# Side-chain changes in a minibinder against CheX

The target is chemotaxis protein CheX from Chloroflexota.

Target sequence: MQVDLVHIFIKAAIEVLRQEIGEEAAAGSVKVLSSAQTSEEVTVIIGVTGDVRGMVLLGMSERTAKQIVGRMMGEPCPLFDELAQSGIAEMGNVITGLATQGLEQAGYRATISPPALVAGGPGIIISTVNIRRFVVPLRTGVGDLVLHAALELAPTVRGQAAVNGHQAVPSSLPSA

Starting binder sequence: MDEYEYFKKMLEILLENATTEKEKRYVREFLEDAEALKRHKLGGVKALYEAMKEDYADVFPEKLIEIFRKYLKEAQ

Modelled complex:
Amino acid sequence: MQVDLVHIFIKAAIEVLRQEIGEEAAAGSVKVLSSAQTSEEVTVIIGVTGDVRGMVLLGMSERTAKQIVGRMMGEPCPLFDELAQSGIAEMGNVITGLATQGLEQAGYRATISPPALVAGGPGIIISTVNIRRFVVPLRTGVGDLVLHAALELAPTVRGQAAVNGHQAVPSSLPSA
Amino acid sequence: MDEYEYFKKMLEILLENATTEKEKRYVREFLEDAEALKRHKLGGVKALYEAMKEDYADVFPEKLIEIFRKYLKEAQ
């Protein structure tokens, strides 16, 4: 269940990398972490509410972030300035659009926040108390990204499924 | 037997020995996620297994932890 939700965001991120920068990304082996601290220099933060709730993070090195922006703009990006930061945040915004579509296809209505960008040093501290954090490396030709996801079905969705008995929330998610 | 099938078999044994709804829910959640990792070809079944070991000391009685350790040694 939680992995199926995470997979929707993995697919969205991979598709956006293909669409926006022409990079075929490959998901590496999933990790499961209880540590609150991440290790990436640049992090896009995406909040999820509604039928699904939690957080998704997209982490990368500053060098990888600059290479991504360079591909988006069609010219080298030597500085991670405000324009470059805005480009990474916009990539996050496109991911939310595709992920919303993926969640709808799975039978969930969710609101995904405008992405926030955190930069300035390795790692951030996040709290995902009571939600398992899945960590997925995404390998690309311009560098690696790391997708972090801590997602669950909202209590209202769980309550509705329990009351209905024979009317389950759709269990199938799109496979690759 | 591959890593997924070994982990699935162990989770089924843990589910049969679980005595509380909290324990049963945790084992079912891990079983669902292990199946999803396999279905989506994401790997990480061993990482999920290690996370279960780290997270559940206060969820599972010592008897189930011992069963789990035995299958960990044989998971390769």
């Amino acid at each position: 269940m939680q992995v199926d939700l995470v997979h929707i965001f993995i697919k969205a991120a991979i598709e956006v990398l293909r669409q926006e920068i022409g990079e075929e990304a490959a998901a590496g082996s999933v990790k499961v972490l209880s540590s609150a601290q991440t290790s990436e220099e640049v992090t896009v933060i995406i909040g999820v509410t509604g039928d699904v709730r939690g957080m998704v993070l997209l982490g990368m090195s500053e060098r990888t972030a600059k290479q991504i922006v360079g591909r988006m703009m069609g010219e080298p990006c030597p500085l991670f300035d405000e324009l470059a930061q805005s480009g990474i945040a916009e990539m996050g915004n496109v991911i939310t659009g595709l992920a919303t579509q993926g969640l709808e296809q799975a039978g969930y209505r969710a609101t995904i926040s405008p992405p926030a960008l955190v930069a300035g040093g390795p790692g951030i501290i996040i709290s995902t108390v009571n939600i398992r954090r899945f960590v997925v490396p995404l390998r690309t030709g311009v560098g690696d990204l790391v997708l972090h996801a801590a997602l669950e079905l909202a209590p209202t969705v769980r309550g509705q499924a329990a009351v209905n008995g024979h009317q389950a929330v759709p269990s199938s998610l799109p496979s690759a | 037997m591959d890593e997924y099938e070994y982990f699935k078999k162990m989770l089924e044994i843990l589910l049969e020995n679980a005595t509380t709804e909290k324990e049963k829910r945790y084992v079912r959640e891990f079983l669902e996620d292990a199946e999803a990792l396999k279905r989506h070809k994401l790997g990480g079944v061993k990482a999920l297994y290690e996370a279960m070991k780290e997270d559940y000391a206060d969820v599972f009685p010592e008897k189930l932890i011992e069963i789990f350790r035995k299958y960990l040694k044989e998971a390769q």

All structures and binding effects here are computed, and none has been tested experimentally.

## p.Glu32His and p.Ala36Lys

With p.Glu32His and p.Ala36Lys introduced, predicted affinity falls sharply. Both new helix 2 side chains reach target Asp4, histidine through a hydrogen bond and lysine through a salt bridge. However, binder Arg39 and His40 lose their bonds to Asp4, so the newcomers may simply displace better partners. The starting sequence remains the working design.

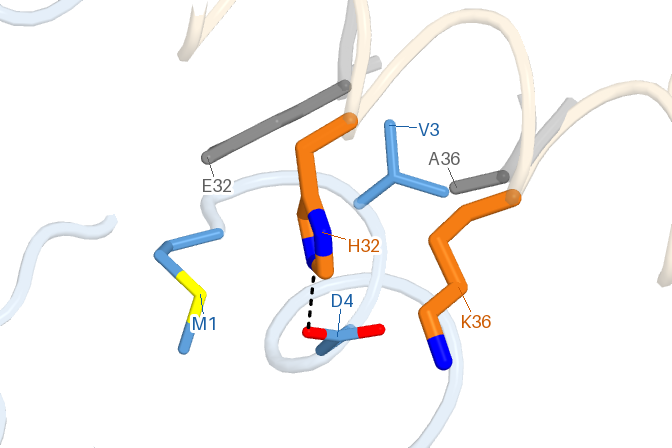
p.Glu32His and p.Ala36Lys near target Met1, Val3 and Asp4, with old side chains gray, new ones orange and target residues blue. In every panel, a dashed line is a polar contact in that particular model; some don't hold up in repeat predictions, and the text doesn't count them.

## p.Ala36Leu and p.Leu42Thr

In the p.Ala36Leu and p.Leu42Thr variant, the binder's predicted hold is far weaker, with no reliable placement on CheX. Binder Ala36 normally rests against target Val3, and loop residue Leu42 against target Ile10 and Val30. Leucine may crowd the first site, while threonine may cover the second poorly.

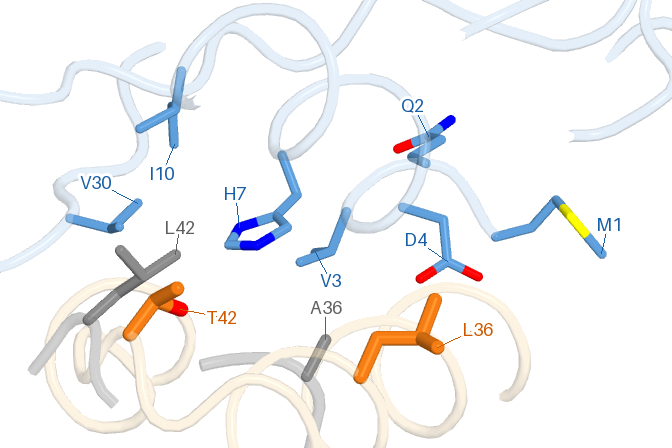
p.Ala36Leu and p.Leu42Thr with target Val3, Ile10 and Val30.

## p.Phe30Tyr and p.Gly43Asp

The computed effect of p.Phe30Tyr with p.Gly43Asp is favorable. Binder Phe30 lies against target Arg132, whereas tyrosine hydrogen-bonds to it. In the binder's loop, Asp43 turns glycine's faint contacts into a hydrogen bond with target Ser29 and takes over Leu42's backbone bond to target Val30. The Arg132 salt bridge also moves from binder Asp33 to Asp55. Either new polar group could explain the improvement, and both changes enter the working design.

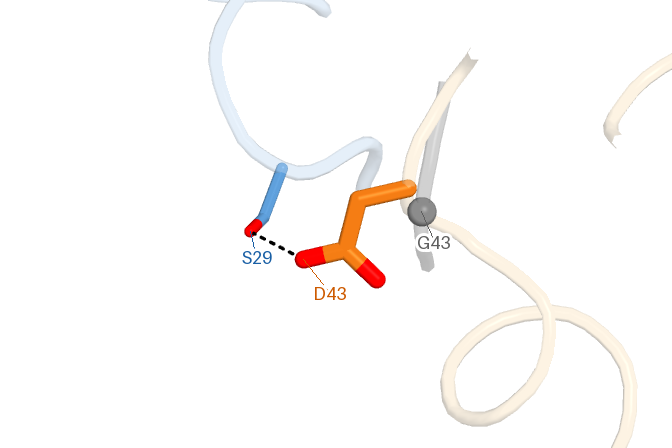
p.Gly43Asp beside target Ser29.

## p.Asp33Ala and p.Pro61Asn

Judged against the working design, p.Asp33Ala with p.Pro61Asn diminishes predicted binding. Binder Asp33, in helix 2, hydrogen-bonds to the backbone of target Met1, Gln2 and Val3, which alanine's methyl group cannot do. Binder loop position 61 has no lasting target contact either way, making the lost carboxylate the likelier cause.

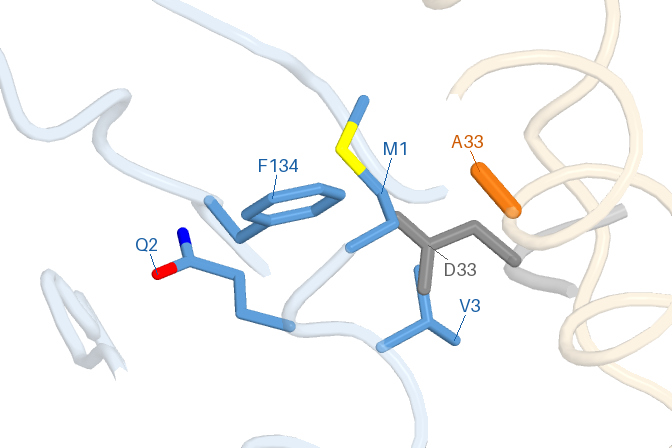
p.Asp33Ala with target Met1, Gln2, Val3 and Phe134.

## p.Asp33Ser and p.Glu54Pro

Combining p.Asp33Ser and p.Glu54Pro gives a large predicted affinity loss. Serine, though polar, fails to keep aspartate's bonds to the target backbone. Binder Glu54 only grazes target Ser34, so proline removes little contact, but it may disrupt helix 3.

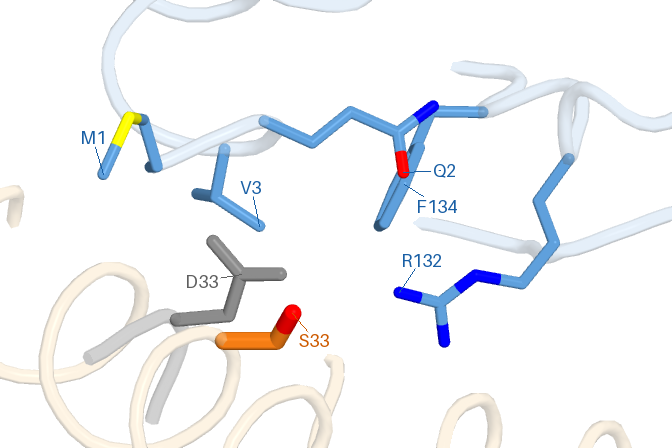
p.Asp33Ser near target Met1, Gln2, Val3 and Phe134.

## p.Ala47Gly and p.Leu48Lys

With p.Ala47Gly and p.Leu48Lys in helix 3, modelled affinity drops steeply, and no dependable complex emerges. In the working design, Ala47 meets target Lys31 and Leu48 meets target Phe134. Putting a charge against that aromatic ring is plausibly costly, though the changes are not tested separately.

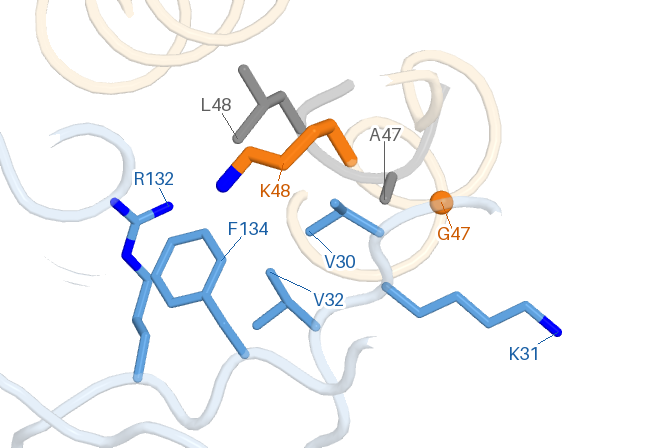
p.Ala47Gly and p.Leu48Lys with target Lys31, Val32 and Phe134.

## p.Glu32Met and p.Gly44Ala

The p.Glu32Met and p.Gly44Ala variant is expected to hold CheX much more weakly. Binder Met32 settles against target Met1, and loop residue Ala44 against target Val30, where their predecessors make only glancing contact. The binder also shifts position, so the added hydrophobic contact may come at the expense of overall fit.

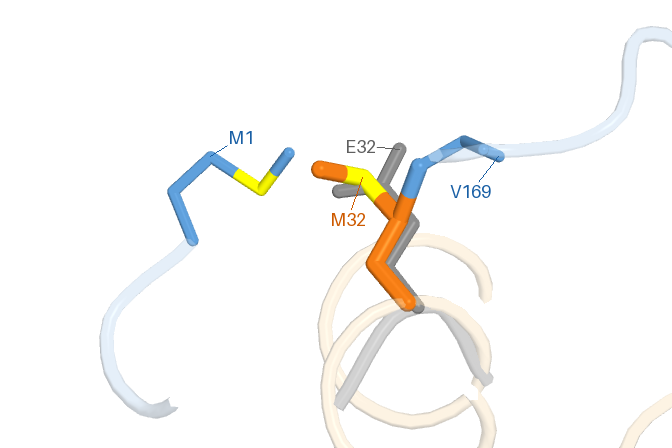
p.Glu32Met near target Met1 and Val169, with the old binder laid onto the new pose.

## p.Ala36Val and p.Glu54Lys

For p.Ala36Val with p.Glu54Lys, the predicted effect is strongly unfavorable, and the binder's position becomes uncertain. Branched valine suits helices less well than alanine and may crowd target Val3. The charge reversal near target Ser34 could also contribute.

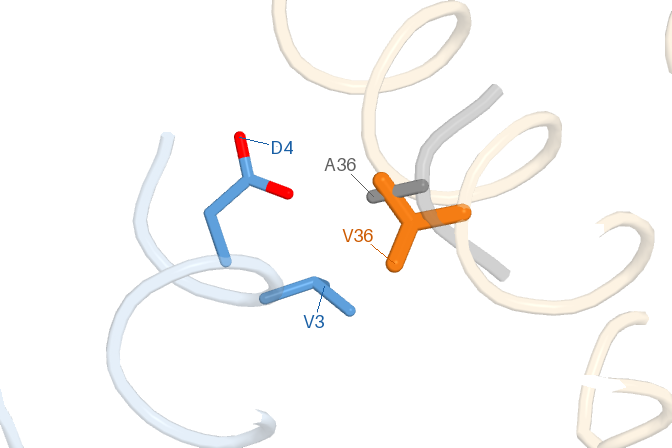
p.Ala36Val beside target Val3 and Asp4.

## p.Asp33Ile and p.Leu42Gln

Relative to the working design, p.Asp33Ile with p.Leu42Gln greatly reduces predicted binding. No trustworthy arrangement emerges, but the old contacts suggest two mismatches. Isoleucine's side chain cannot hydrogen-bond to the target's N-terminal backbone, and glutamine brings a polar amide to hydrophobic target Ile10.

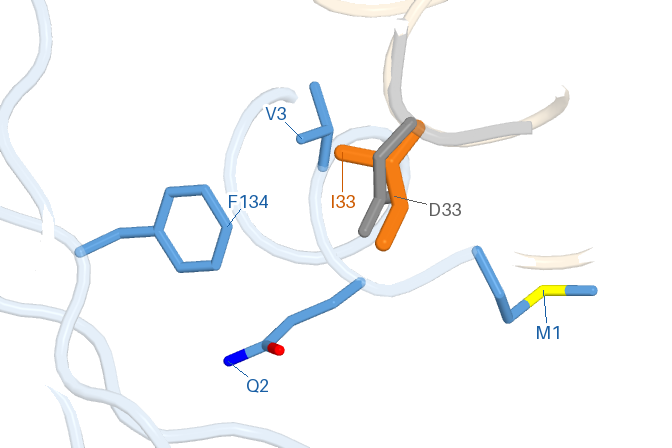
p.Asp33Ile near target Met1, Gln2 and Val3, with the variant laid onto the earlier pose.

## p.Ala36Gly and p.Ala47Gly

Together, p.Ala36Gly and p.Ala47Gly yield a predicted affinity gain. Removing the methyl groups loosens contact with target Val3 and Lys31, respectively. Meanwhile, binder Glu29 and Asp33 form salt bridges with target Arg132, and Asp33 gives up its bonds to the target backbone.

Glycine usually destabilizes helices, but here the extra room may let the acids approach the arginine. Both changes join the working design. Gly47's presence also points to Lys48 as the likelier problem in their earlier pairing.

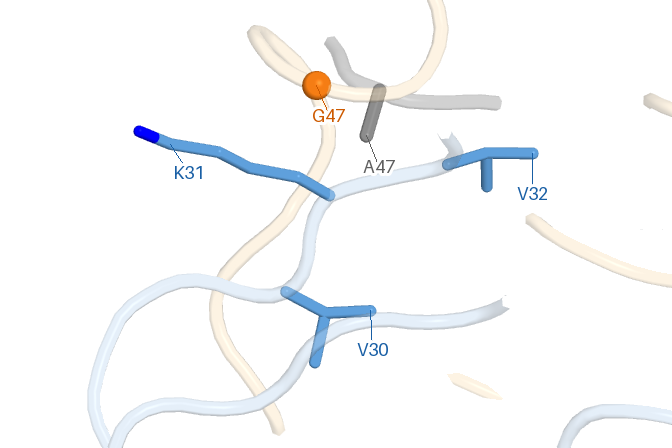
p.Ala47Gly beside target Val30, Lys31 and Val32.

## p.Asp33Ala and p.Leu37Phe

Once p.Asp33Ala and p.Leu37Phe are introduced, computed affinity falls sharply. On helix 2, phenylalanine extends leucine's contact with target Val30 to Val3 and Phe134. Alanine, however, forfeits the salt bridge to target Arg132, and the broader hydrophobic contact apparently cannot compensate.

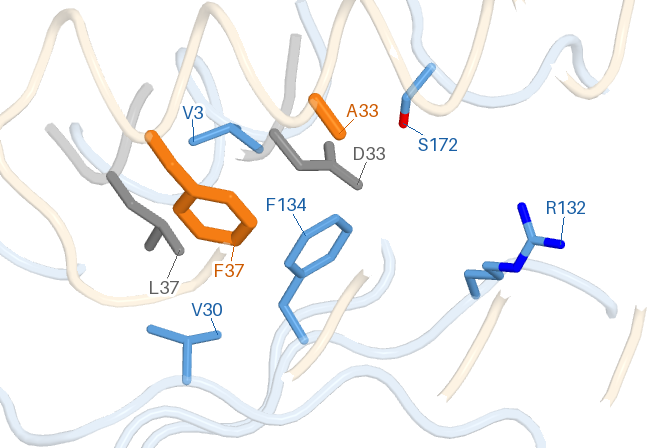
p.Asp33Ala and p.Leu37Phe with target Val3, Val30, Arg132 and Phe134.

## p.Glu29Asp and p.Asp33Glu

In the p.Glu29Asp and p.Asp33Glu variant, the modelled hold is weaker. Both binder positions stay acidic, yet both lose their salt bridges to target Arg132, although Glu33 still meets target Val3 and Phe134. Side-chain length appears to matter as well as charge.

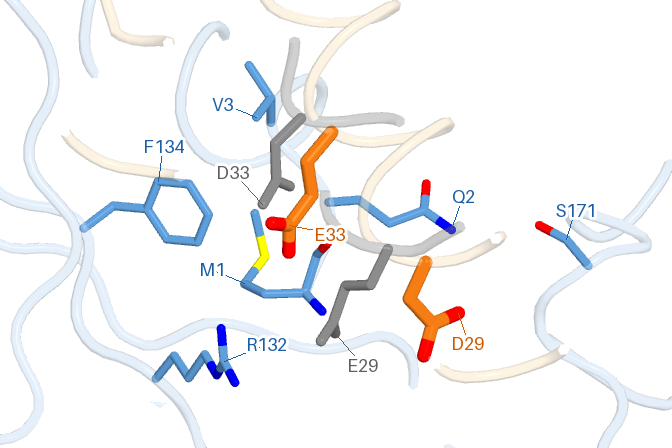
p.Glu29Asp and p.Asp33Glu near target Val3, Arg132 and Phe134.

## p.Glu29Asp and p.Asp33Arg

The expected effect of p.Glu29Asp with p.Asp33Arg is very unfavorable. Binder Arg33 hydrogen-bonds to target Gln2 and keeps the nonpolar contacts, but neither changed position pairs with target Arg132. Binder Asp55 picks up that arginine, apparently too little to offset the lost bridges and possible charge repulsion.

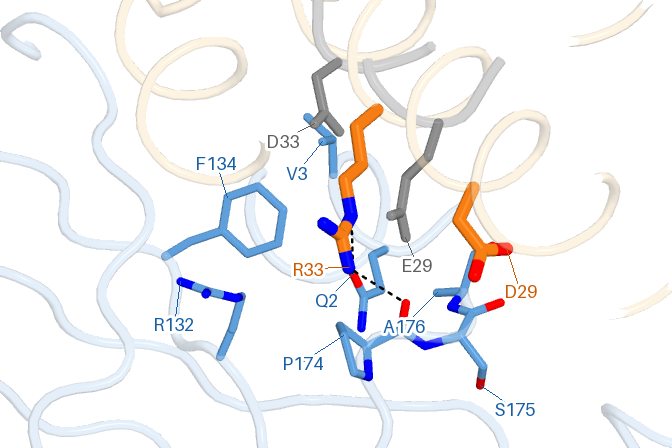
p.Glu29Asp and p.Asp33Arg with target Gln2, Val3, Arg132 and Phe134.

## p.Asp33Ala and p.Val59Ile

Compared with the working design, p.Asp33Ala with p.Val59Ile gives much poorer predicted binding. Alanine loses the bridge to target Arg132 and only brushes target Val3 and Phe134. Binder loop position 59 has no persistent target contact before or after, which again implicates the missing aspartate.

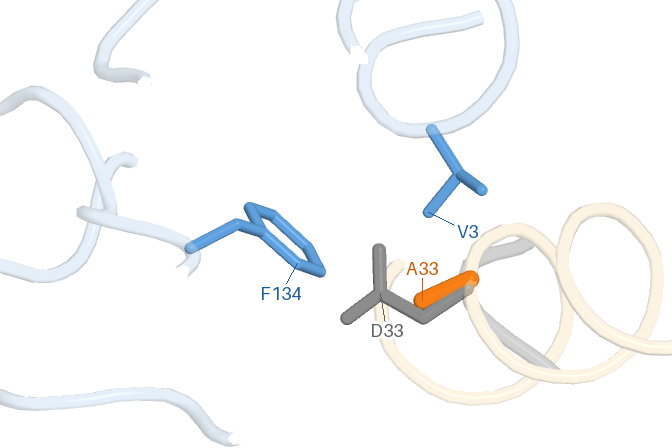
p.Asp33Ala near target Val3 and Phe134, with the old binder laid onto the new pose.

## p.Leu37Gly and p.Gly44Phe

Pairing p.Leu37Gly with p.Gly44Phe brings a large computed affinity loss and leaves the binding geometry unresolved. Glycine removes a side chain that covers target Val30, while phenylalanine may be too bulky where the binder's loop passes target Ser29 and Val30.

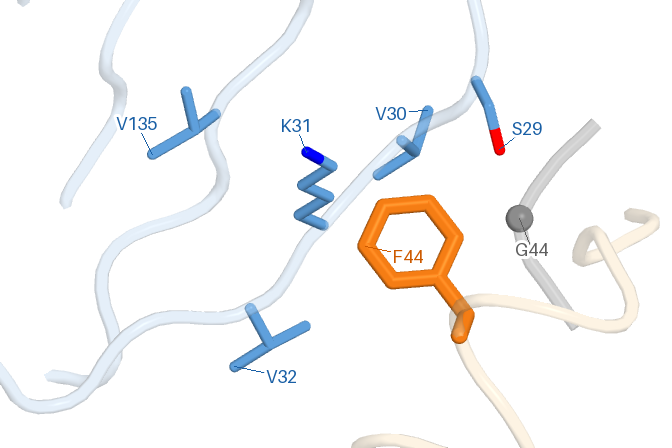
p.Gly44Phe near target Ser29 and Val30, with the variant laid onto the earlier pose.

## p.Glu32Ser and p.Leu42Gly

With p.Glu32Ser and p.Leu42Gly in place, predicted affinity plunges, and the binder has no convincing placement. Binder Glu32 only skims target Met1, so stripping Leu42 away from target Ile10 and Val30 is the more probable cause.

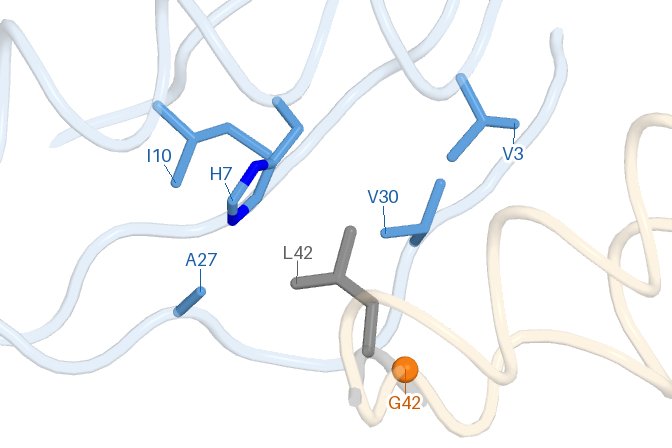
p.Leu42Gly near target Ile10 and Val30, with the variant laid onto the earlier pose.

## p.Tyr30Asp and p.Asp33Ile

In the p.Tyr30Asp and p.Asp33Ile variant, the predicted hold is far weaker. Binder Asp30 forms a salt bridge with target Arg132, which Tyr30 by now scarcely contacts, and binder Asp55 does likewise. Isoleucine preserves contact with target Val3 and Phe134, but the bridges from binder positions 29 and 33 disappear. Acids elsewhere seem to be poor substitutes.

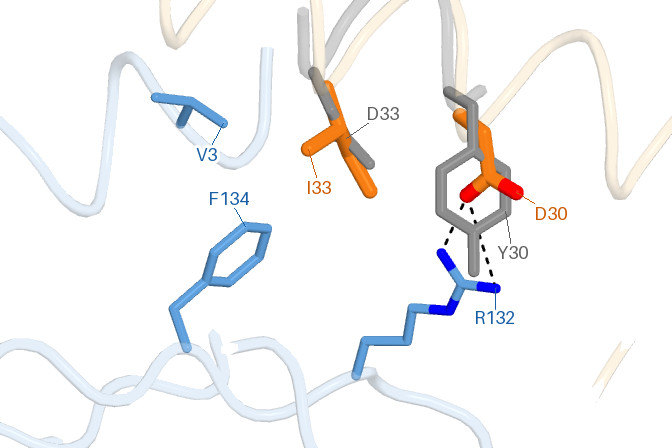
p.Tyr30Asp and p.Asp33Ile with target Val3, Arg132 and Phe134.

## The final design and what CheX favors

The best design carries p.Phe30Tyr, p.Ala36Gly, p.Gly43Asp and p.Ala47Gly, and is predicted to bind far better than the start.

Final binder sequence: MDEYEYFKKMLEILLENATTEKEKRYVREYLEDAEGLKRHKLDGVKGLYEAMKEDYADVFPEKLIEIFRKYLKEAQ

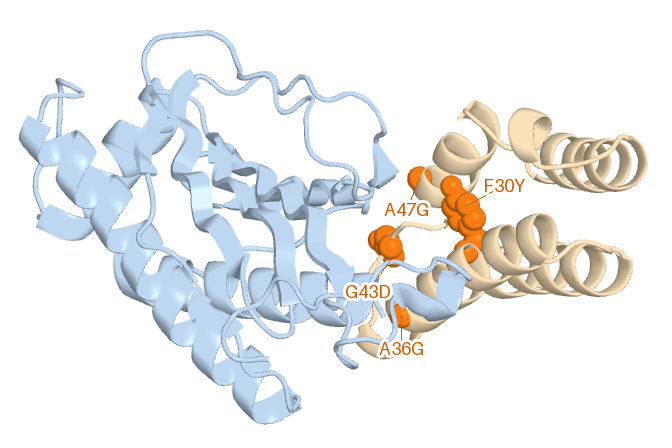
The final complex, with the target pale blue, the binder pale orange and side chains that differ from the start as orange spheres.

The predictions favor precisely placed acids on helix 2, with Glu29 and Asp33 facing target Arg132. Every variant replacing Asp33 fares worse, although each also carries another change. On the same helix, Arg39 offers a positive charge to target Asp4, and His40 hydrogen-bonds to target Asp4 and His7; neither is varied directly.

The favored hydrophobic contacts are binder Leu37 against target Val30, binder Leu42 against target Ile10 and Val30, and binder Ala51 against target Val32. In the binder's loop, Asp43 meets target Ser29 and makes a backbone hydrogen bond to target Val30. Its benefit is seen only together with Tyr30, just as the glycines at binder positions 36 and 47 improve the design as a pair.

The predictions argue against enlarging binder positions 36 or 44, making Leu42 or Leu48 polar, and trading the Glu29 and Asp33 salt bridges for new contacts elsewhere.